Fitting a nanobody to a YopX domain protein

A surface that mixes acidic and nonpolar side chains poses a chemical problem: a binder must cover the oily patches without stranding charges or backbone polar groups away from water. Here that surface belongs to a YopX protein domain-containing protein from Acidaminococcaceae, and the binder is a nanobody with three binding loops, CDR1 to CDR3. Every structure and binding effect below is computed rather than measured.

Target sequence: MVKVKAKDKECWKIWHYGTMESPSVMKVNGCSVAVVPRTVCESTGLTCKGREVYENDWLAVEGDGETHKFLVAWGETEFRAFEDETISYDLQNVLKSKTCRIIGNLYD

Starting nanobody: EVQLVESGGGLVQAGGSLGLSCSASGLTFFIKGMGWYRQAPGKQREFVARITTVGFIFYADTVKGRFTISRDNAKNTVYLQMNSLKPEDTAVYYCSSRGYPGEIYWGQGTLVTVSS

Predicted complex (target, then binder):
Amino acid sequence: MVKVKAKDKECWKIWHYGTMESPSVMKVNGCSVAVVPRTVCESTGLTCKGREVYENDWLAVEGDGETHKFLVAWGETEFRAFEDETISYDLQNVLKSKTCRIIGNLYD
Amino acid sequence: EVQLVESGGGLVQAGGSLGLSCSASGLTFFIKGMGWYRQAPGKQREFVARITTVGFIFYADTVKGRFTISRDNAKNTVYLQMNSLKPEDTAVYYCSSRGYPGEIYWGQGTLVTVSS
């Protein structure tokens, strides 16, 4: 089963983590929870400092005195870290940075 | 369920241009991004281009600078403008989309033939 997160239908400050039961319902710890379908984000199966990384997460990396931001999104056959509309990097390589952290998600 | 329907394929001379479109219908609020793949005779299907719902774009190296992908989110339609076409671009072009977790949707394909 594919692991996902999505926004609660009634409170968009709440992320639910689990699996999809139907187009707008997640199974979360044995309970059915209504979610906003467009906010469903798949797990990448990768972690950043012990936190699971999801589709549309924002990552930050410190380099050369600047913070570089990346959006996690699907490329050809895998999730990648996108710096802008057309420039992307191997997600595993970005996650190896000592300063890499999850700073949010597109749907926050 | 999502259905993808391609159009715009045909015969074109080398150096010419052709535009493809792909419309999604059904439960389209799941669509996370749309893209194009192609399969030439005797070859494996290969990636061409993808655009996400927020406009992030990825191209195969073999088409960069010649092909442009775009979309109309209101119509759930993706377009592929193909310029400077070469005989090597001859293939069946498939529209594809990721949507419901763990699922990939495919169109039936549209044939593009580039004559030298």

Numbering runs sequentially along each chain, not by an antibody scheme. Each mutant is built on and compared with the baseline, the best design so far, and swaps are always in the nanobody.

The first mutant puts aspartate in place of Gly102 in CDR3. The starting design has no dependable placement on the target, so its contacts are unknown. Predicted affinity goes down. The mutant cannot be placed either, leaving the cause open.

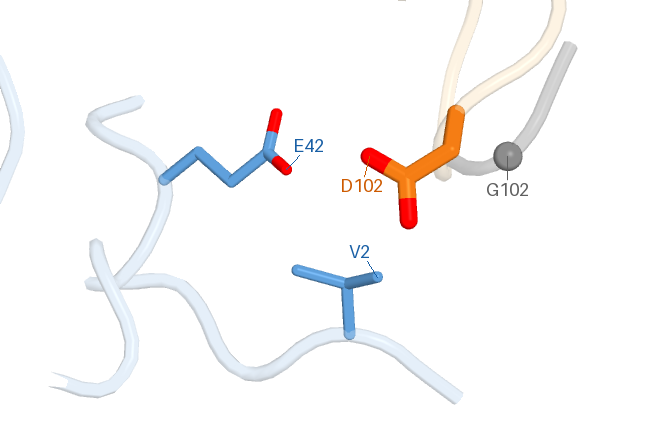
Aspartate (new, orange) in place of Gly102 (old, gray) near target Val2 and Glu42 (blue), with the old binder laid onto the new pose. Only one of the repeated predictions is pictured each time, with dashes for its possible hydrogen bonds; a bond that most other predictions lack is treated as absent in the text.

Next comes phenylalanine in place of neighboring Pro101. One would expect this mutant to bind more weakly than the baseline. Its pose is uncertain, but losing proline's ring may loosen the loop.

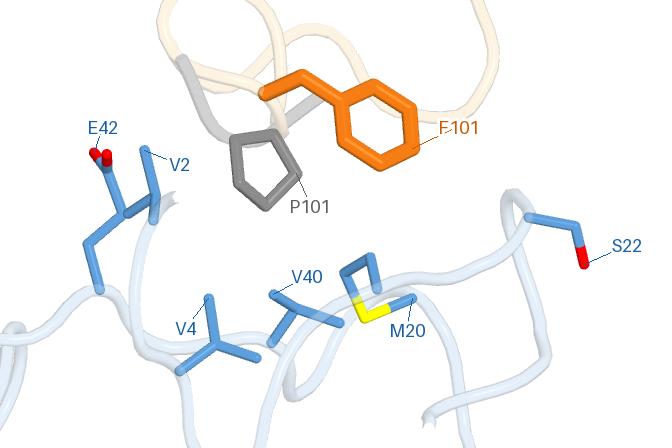
Phenylalanine in place of Pro101, near target Val2, Val4 and Met20.

Arginine in place of Pro101 brings a long, positive side chain. Its modelled binding underperforms the baseline. No reliable contacts emerge to show whether the charge finds a partner.

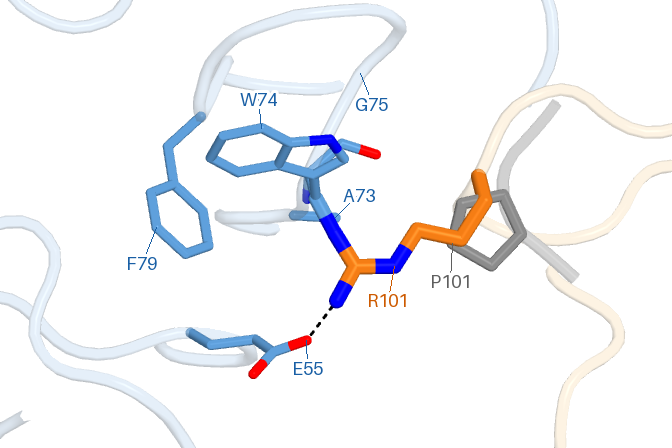
Arginine in place of Pro101, near target Glu55 and Trp74, with the old binder laid onto the new pose.

Asparagine in place of Pro101 is small and polar. This mutant is predicted to bind less avidly than the baseline, again without a clear pose. Such different replacements faring alike suggests that proline itself matters.

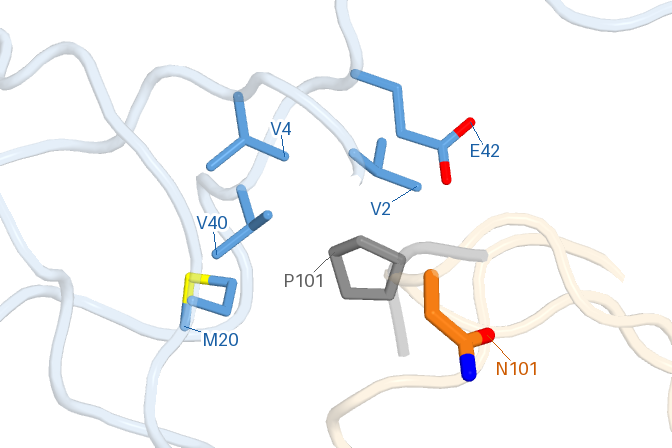
Asparagine in place of Pro101, near target Met20, Val40 and Glu42.

In CDR2, leucine goes in place of Gly55. Computed engagement of the target wanes. No trustworthy contacts explain this, though glycine permits backbone turns that leucine may strain.

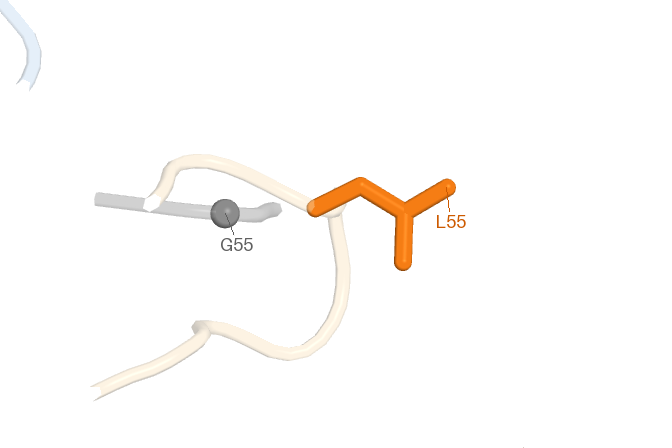
Leucine in place of Gly55, with no target residue close enough to draw.

Histidine in place of Lys32 shortens a CDR1 side chain and largely removes its charge. Predicted affinity drops. The pose remains unsettled, so a need for lysine's reach or charge is only a guess.

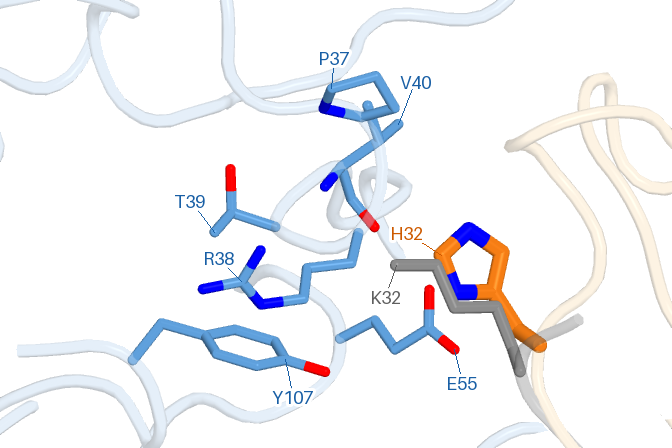
Histidine in place of Lys32, near target Arg38, Val40 and Glu55.

Asparagine in place of Arg50 trades a long cation in CDR2 for a short amide. One would expect tighter binding than the baseline's, and the swap is carried forward. A credible pose now appears, with Asn50 hydrogen bonding to the backbone of target Trp74. The amide probably fits where arginine is too bulky.

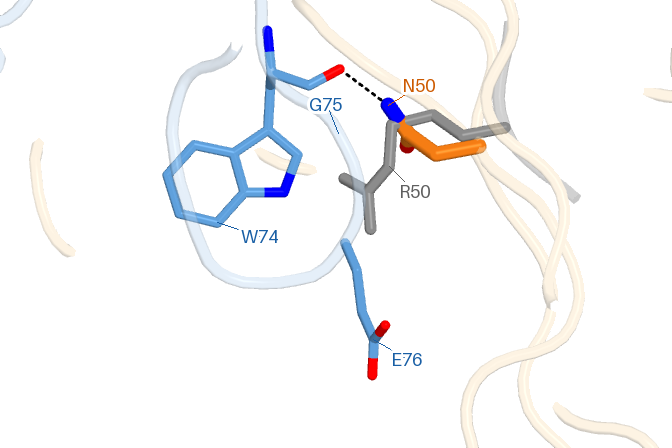
Asparagine in place of Arg50, near target Trp74, Gly75 and Glu76.

Isoleucine goes in place of Thr52, a CDR2 residue that only grazes target Ala73 and Trp74. Modelled binding falls short of the new baseline. The pose becomes uncertain, perhaps because there is little room for a larger group.

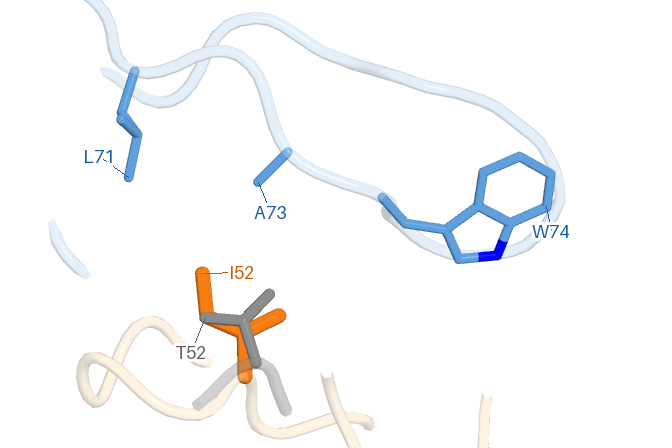
Isoleucine in place of Thr52, near target Leu71, Ala73 and Trp74.

A double mutant has leucine in place of Lys32 and isoleucine in place of Phe56. The lysine hydrogen bonds to the backbone of target Val40, while the CDR2 phenylalanine rests against target Leu71, Phe82, Asp84 and Glu85. The pair is expected to bind far less avidly than the baseline. No dependable pose survives, and losing either the amine or the ring could be responsible.

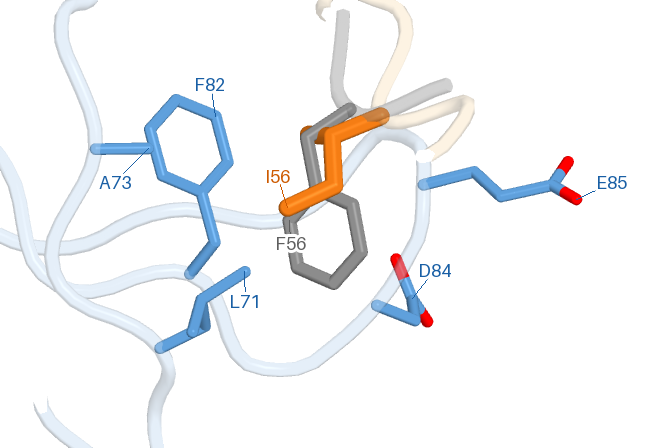
Isoleucine in place of Phe56, near target Leu71, Phe82 and Asp84.

Another pair puts tyrosine in place of Thr52, with its light contacts, and tryptophan in place of Phe58, which lies against target Gly75, Glu76 and Arg80. Predicted engagement weakens. The mutant cannot be placed reliably; either enlargement might crowd CDR2.

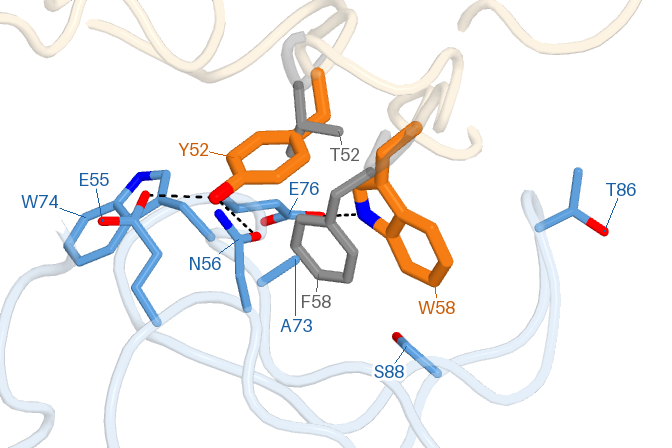
Tyrosine in place of Thr52 and tryptophan in place of Phe58, near target Trp74 and Glu76.

Histidine goes in place of Gly102, whose backbone hydrogen bonds to target Glu42. Predicted affinity falls, and the pose is unclear. Together with the aspartate result, this suggests that the loop needs glycine's smallness or flexibility.

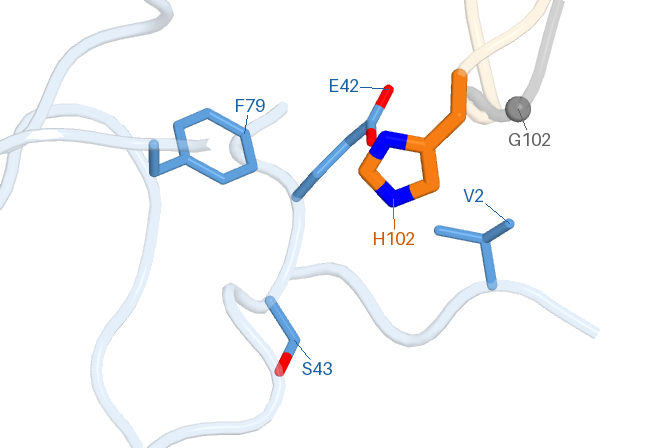
Histidine in place of Gly102, near target Glu42 and Phe79, with the mutant laid onto the earlier pose.

Tyrosine in place of Phe30 adds a hydroxyl to a CDR1 ring that touches target Pro23. One would expect about equally tight binding, so the baseline stands. Tyrosine keeps that contact and adds a hydrogen bond to the same proline's backbone, which may merely repay the cost of shedding water.

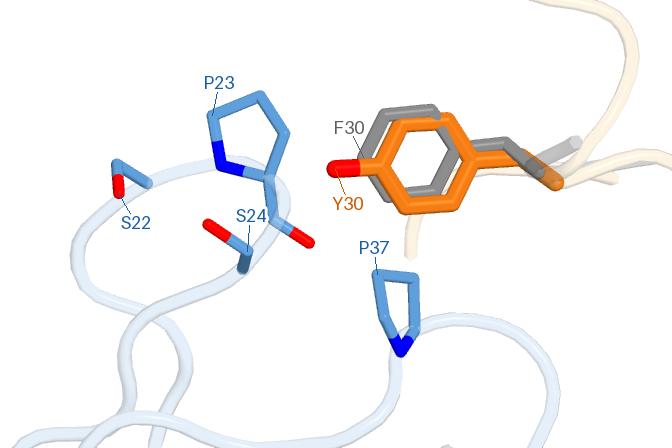
Tyrosine in place of Phe30, near target Pro23 and Pro37.

Threonine goes in place of Pro101, now seen nestled against target Val2, Val4, Met20 and Glu42. Computed binding underperforms the baseline by a wide margin. The new contacts are unresolved, but a rigid, nonpolar ring plausibly suits this mostly oily patch better.

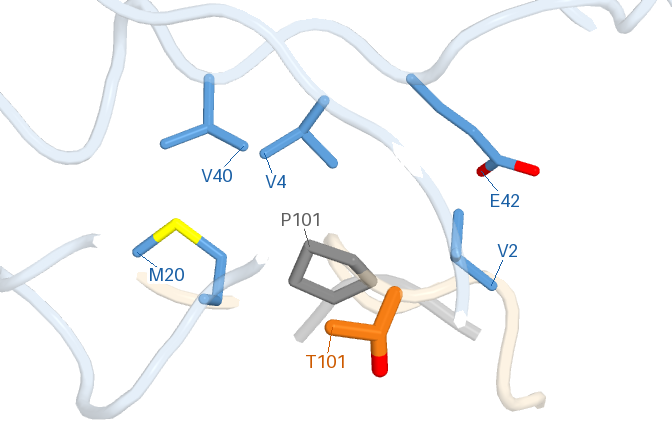
Threonine in place of Pro101, near target Val2, Val4 and Met20.

In CDR2, threonine goes in place of Ile57, which shares a backbone-to-backbone hydrogen bond with target Glu85. The mutant is predicted to bind more avidly and becomes the baseline. Threonine preserves that bond and adds another to the same backbone, probably helping because it offers a hydroxyl on a similarly branched frame. CDR1 shifts too: Phe30 gains target Pro37 and Val40, Lys32 bonds to the backbone of target Arg38, and Phe29 leaves target Pro23.

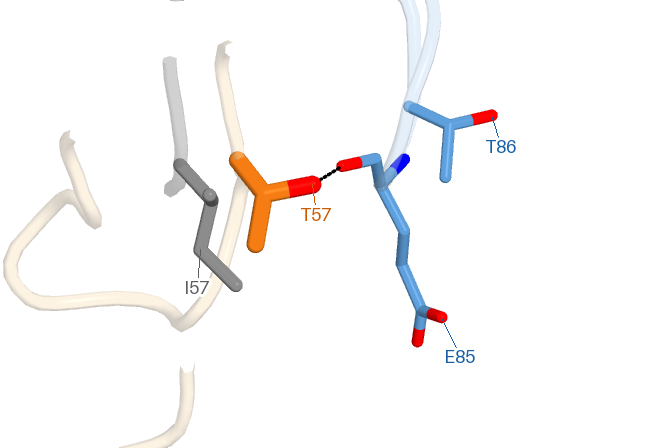
Threonine in place of Ile57, near target Glu85 and Thr86.

Methionine in place of Phe30 comes with tyrosine in place of Phe56. Phe30 spans target Pro23, Pro37 and Val40, and Phe56 still covers the patch around target Leu71 and Phe82. Modelled engagement wanes sharply. Tyr56 keeps the old contacts, but Met30 retains only Pro23. Nanobody Lys32 loses target Tyr107, while nanobody Phe29 and Tyr100 gain target Pro23. Losing the broad ring at position 30 is the likelier cause, although neither swap is tested alone.

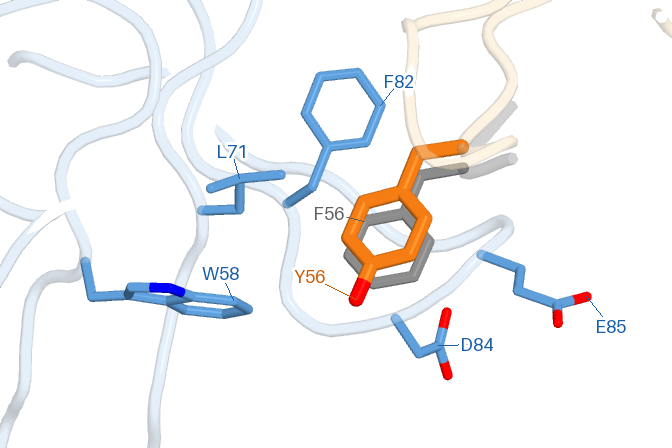
Tyrosine in place of Phe56, near target Leu71, Phe82 and Glu85.

Aspartate in place of Phe29, which touches target Pro37, is likewise paired with tyrosine in place of Phe56. Predicted affinity goes up, and both swaps join the baseline. Asp29 meets target Pro37 and Arg38, Tyr56 keeps its patch, and nanobody Leu27 and Phe30 gain target Pro23 and Met20, respectively. An acid beside Arg38 may be favorable, though no salt bridge is modelled and neither swap can take sole credit. Tyr56 appears at least tolerated, which strengthens the suspicion of Met30.

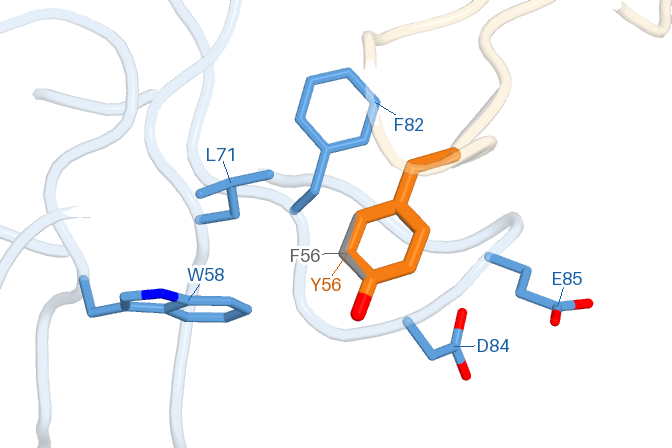
Tyrosine in place of Phe56, near target Trp58, Leu71 and Asp84.

Glycine goes in place of Pro101, whose contacts now also include target Val40. One would expect much weaker binding than the baseline's. No reliable pose remains. As with every replacement here, the loop probably loses both a backbone constraint and a close fit.

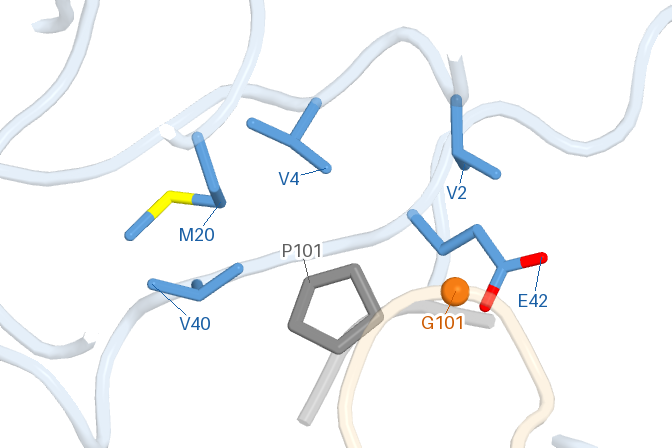
Glycine in place of Pro101, near target Val4, Met20 and Val40.

Phenylalanine in place of Tyr100 accompanies histidine in place of Gly102. The tyrosine leans on target Met20 and Ser22, and the glycine backbone bonds to target Glu42. Predicted binding falls far below the baseline. Phe100 contacts target Val2, Val4, Met20 and Glu42, His102 bonds to that glutamate, and nanobody Asn50 gains a bond to the backbone of target Gly75. However, nanobody Leu27 loses target Pro23, and Asp29 and Lys32 lose target Arg38. Rearranging CDR3 may cost CDR1 its grip; histidine alone was unfavorable earlier, while phenylalanine's share is unknown.

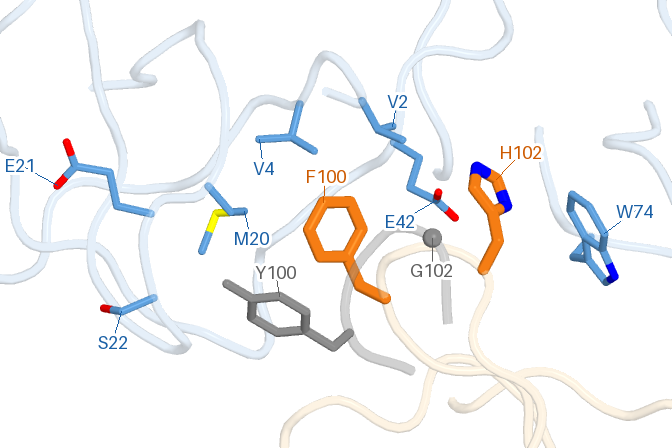
Phenylalanine in place of Tyr100 and histidine in place of Gly102, near target Met20 and Glu42.

The best design carries Asp29, Asn50, Tyr56 and Thr57. It is predicted to bind far better than the start, with moderate confidence in its modelled interface.

Final nanobody: EVQLVESGGGLVQAGGSLGLSCSASGLTDFIKGMGWYRQAPGKQREFVANITTVGYTFYADTVKGRFTISRDNAKNTVYLQMNSLKPEDTAVYYCSSRGYPGEIYWGQGTLVTVSS

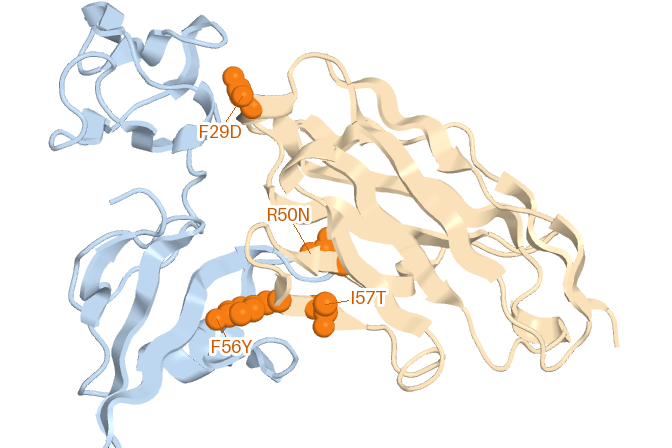
The final complex, with the target pale blue, the nanobody pale orange and changed side chains as orange spheres.

Along the target's backbone, the predictions favor short polar side chains: Asn50 at target Trp74 and Thr57 at target Glu85. For packing they favor rings, with Phe30 across target Pro23 and Pro37, Tyr56 and Phe58 around target Phe82, and Pro101 among the target's valines and Met20.

Charged residues complete the modelled fit. Nanobody Asp29 sits beside target Arg38, and nanobody Lys32 reaches the backbone of target Arg38 and Val40. Nanobody Arg98, never varied, forms salt bridges with target Glu42 and Glu55, while the untested framework residues Tyr37 and Phe47 meet target Glu76.

In the nanobody, the predictions argue against replacing Pro101 or Lys32, adding side chains at Gly55 or Gly102, enlarging Thr52 and, less certainly, removing the rings at positions 30 and 56. They also caution that an extra hydrogen bond need not improve binding.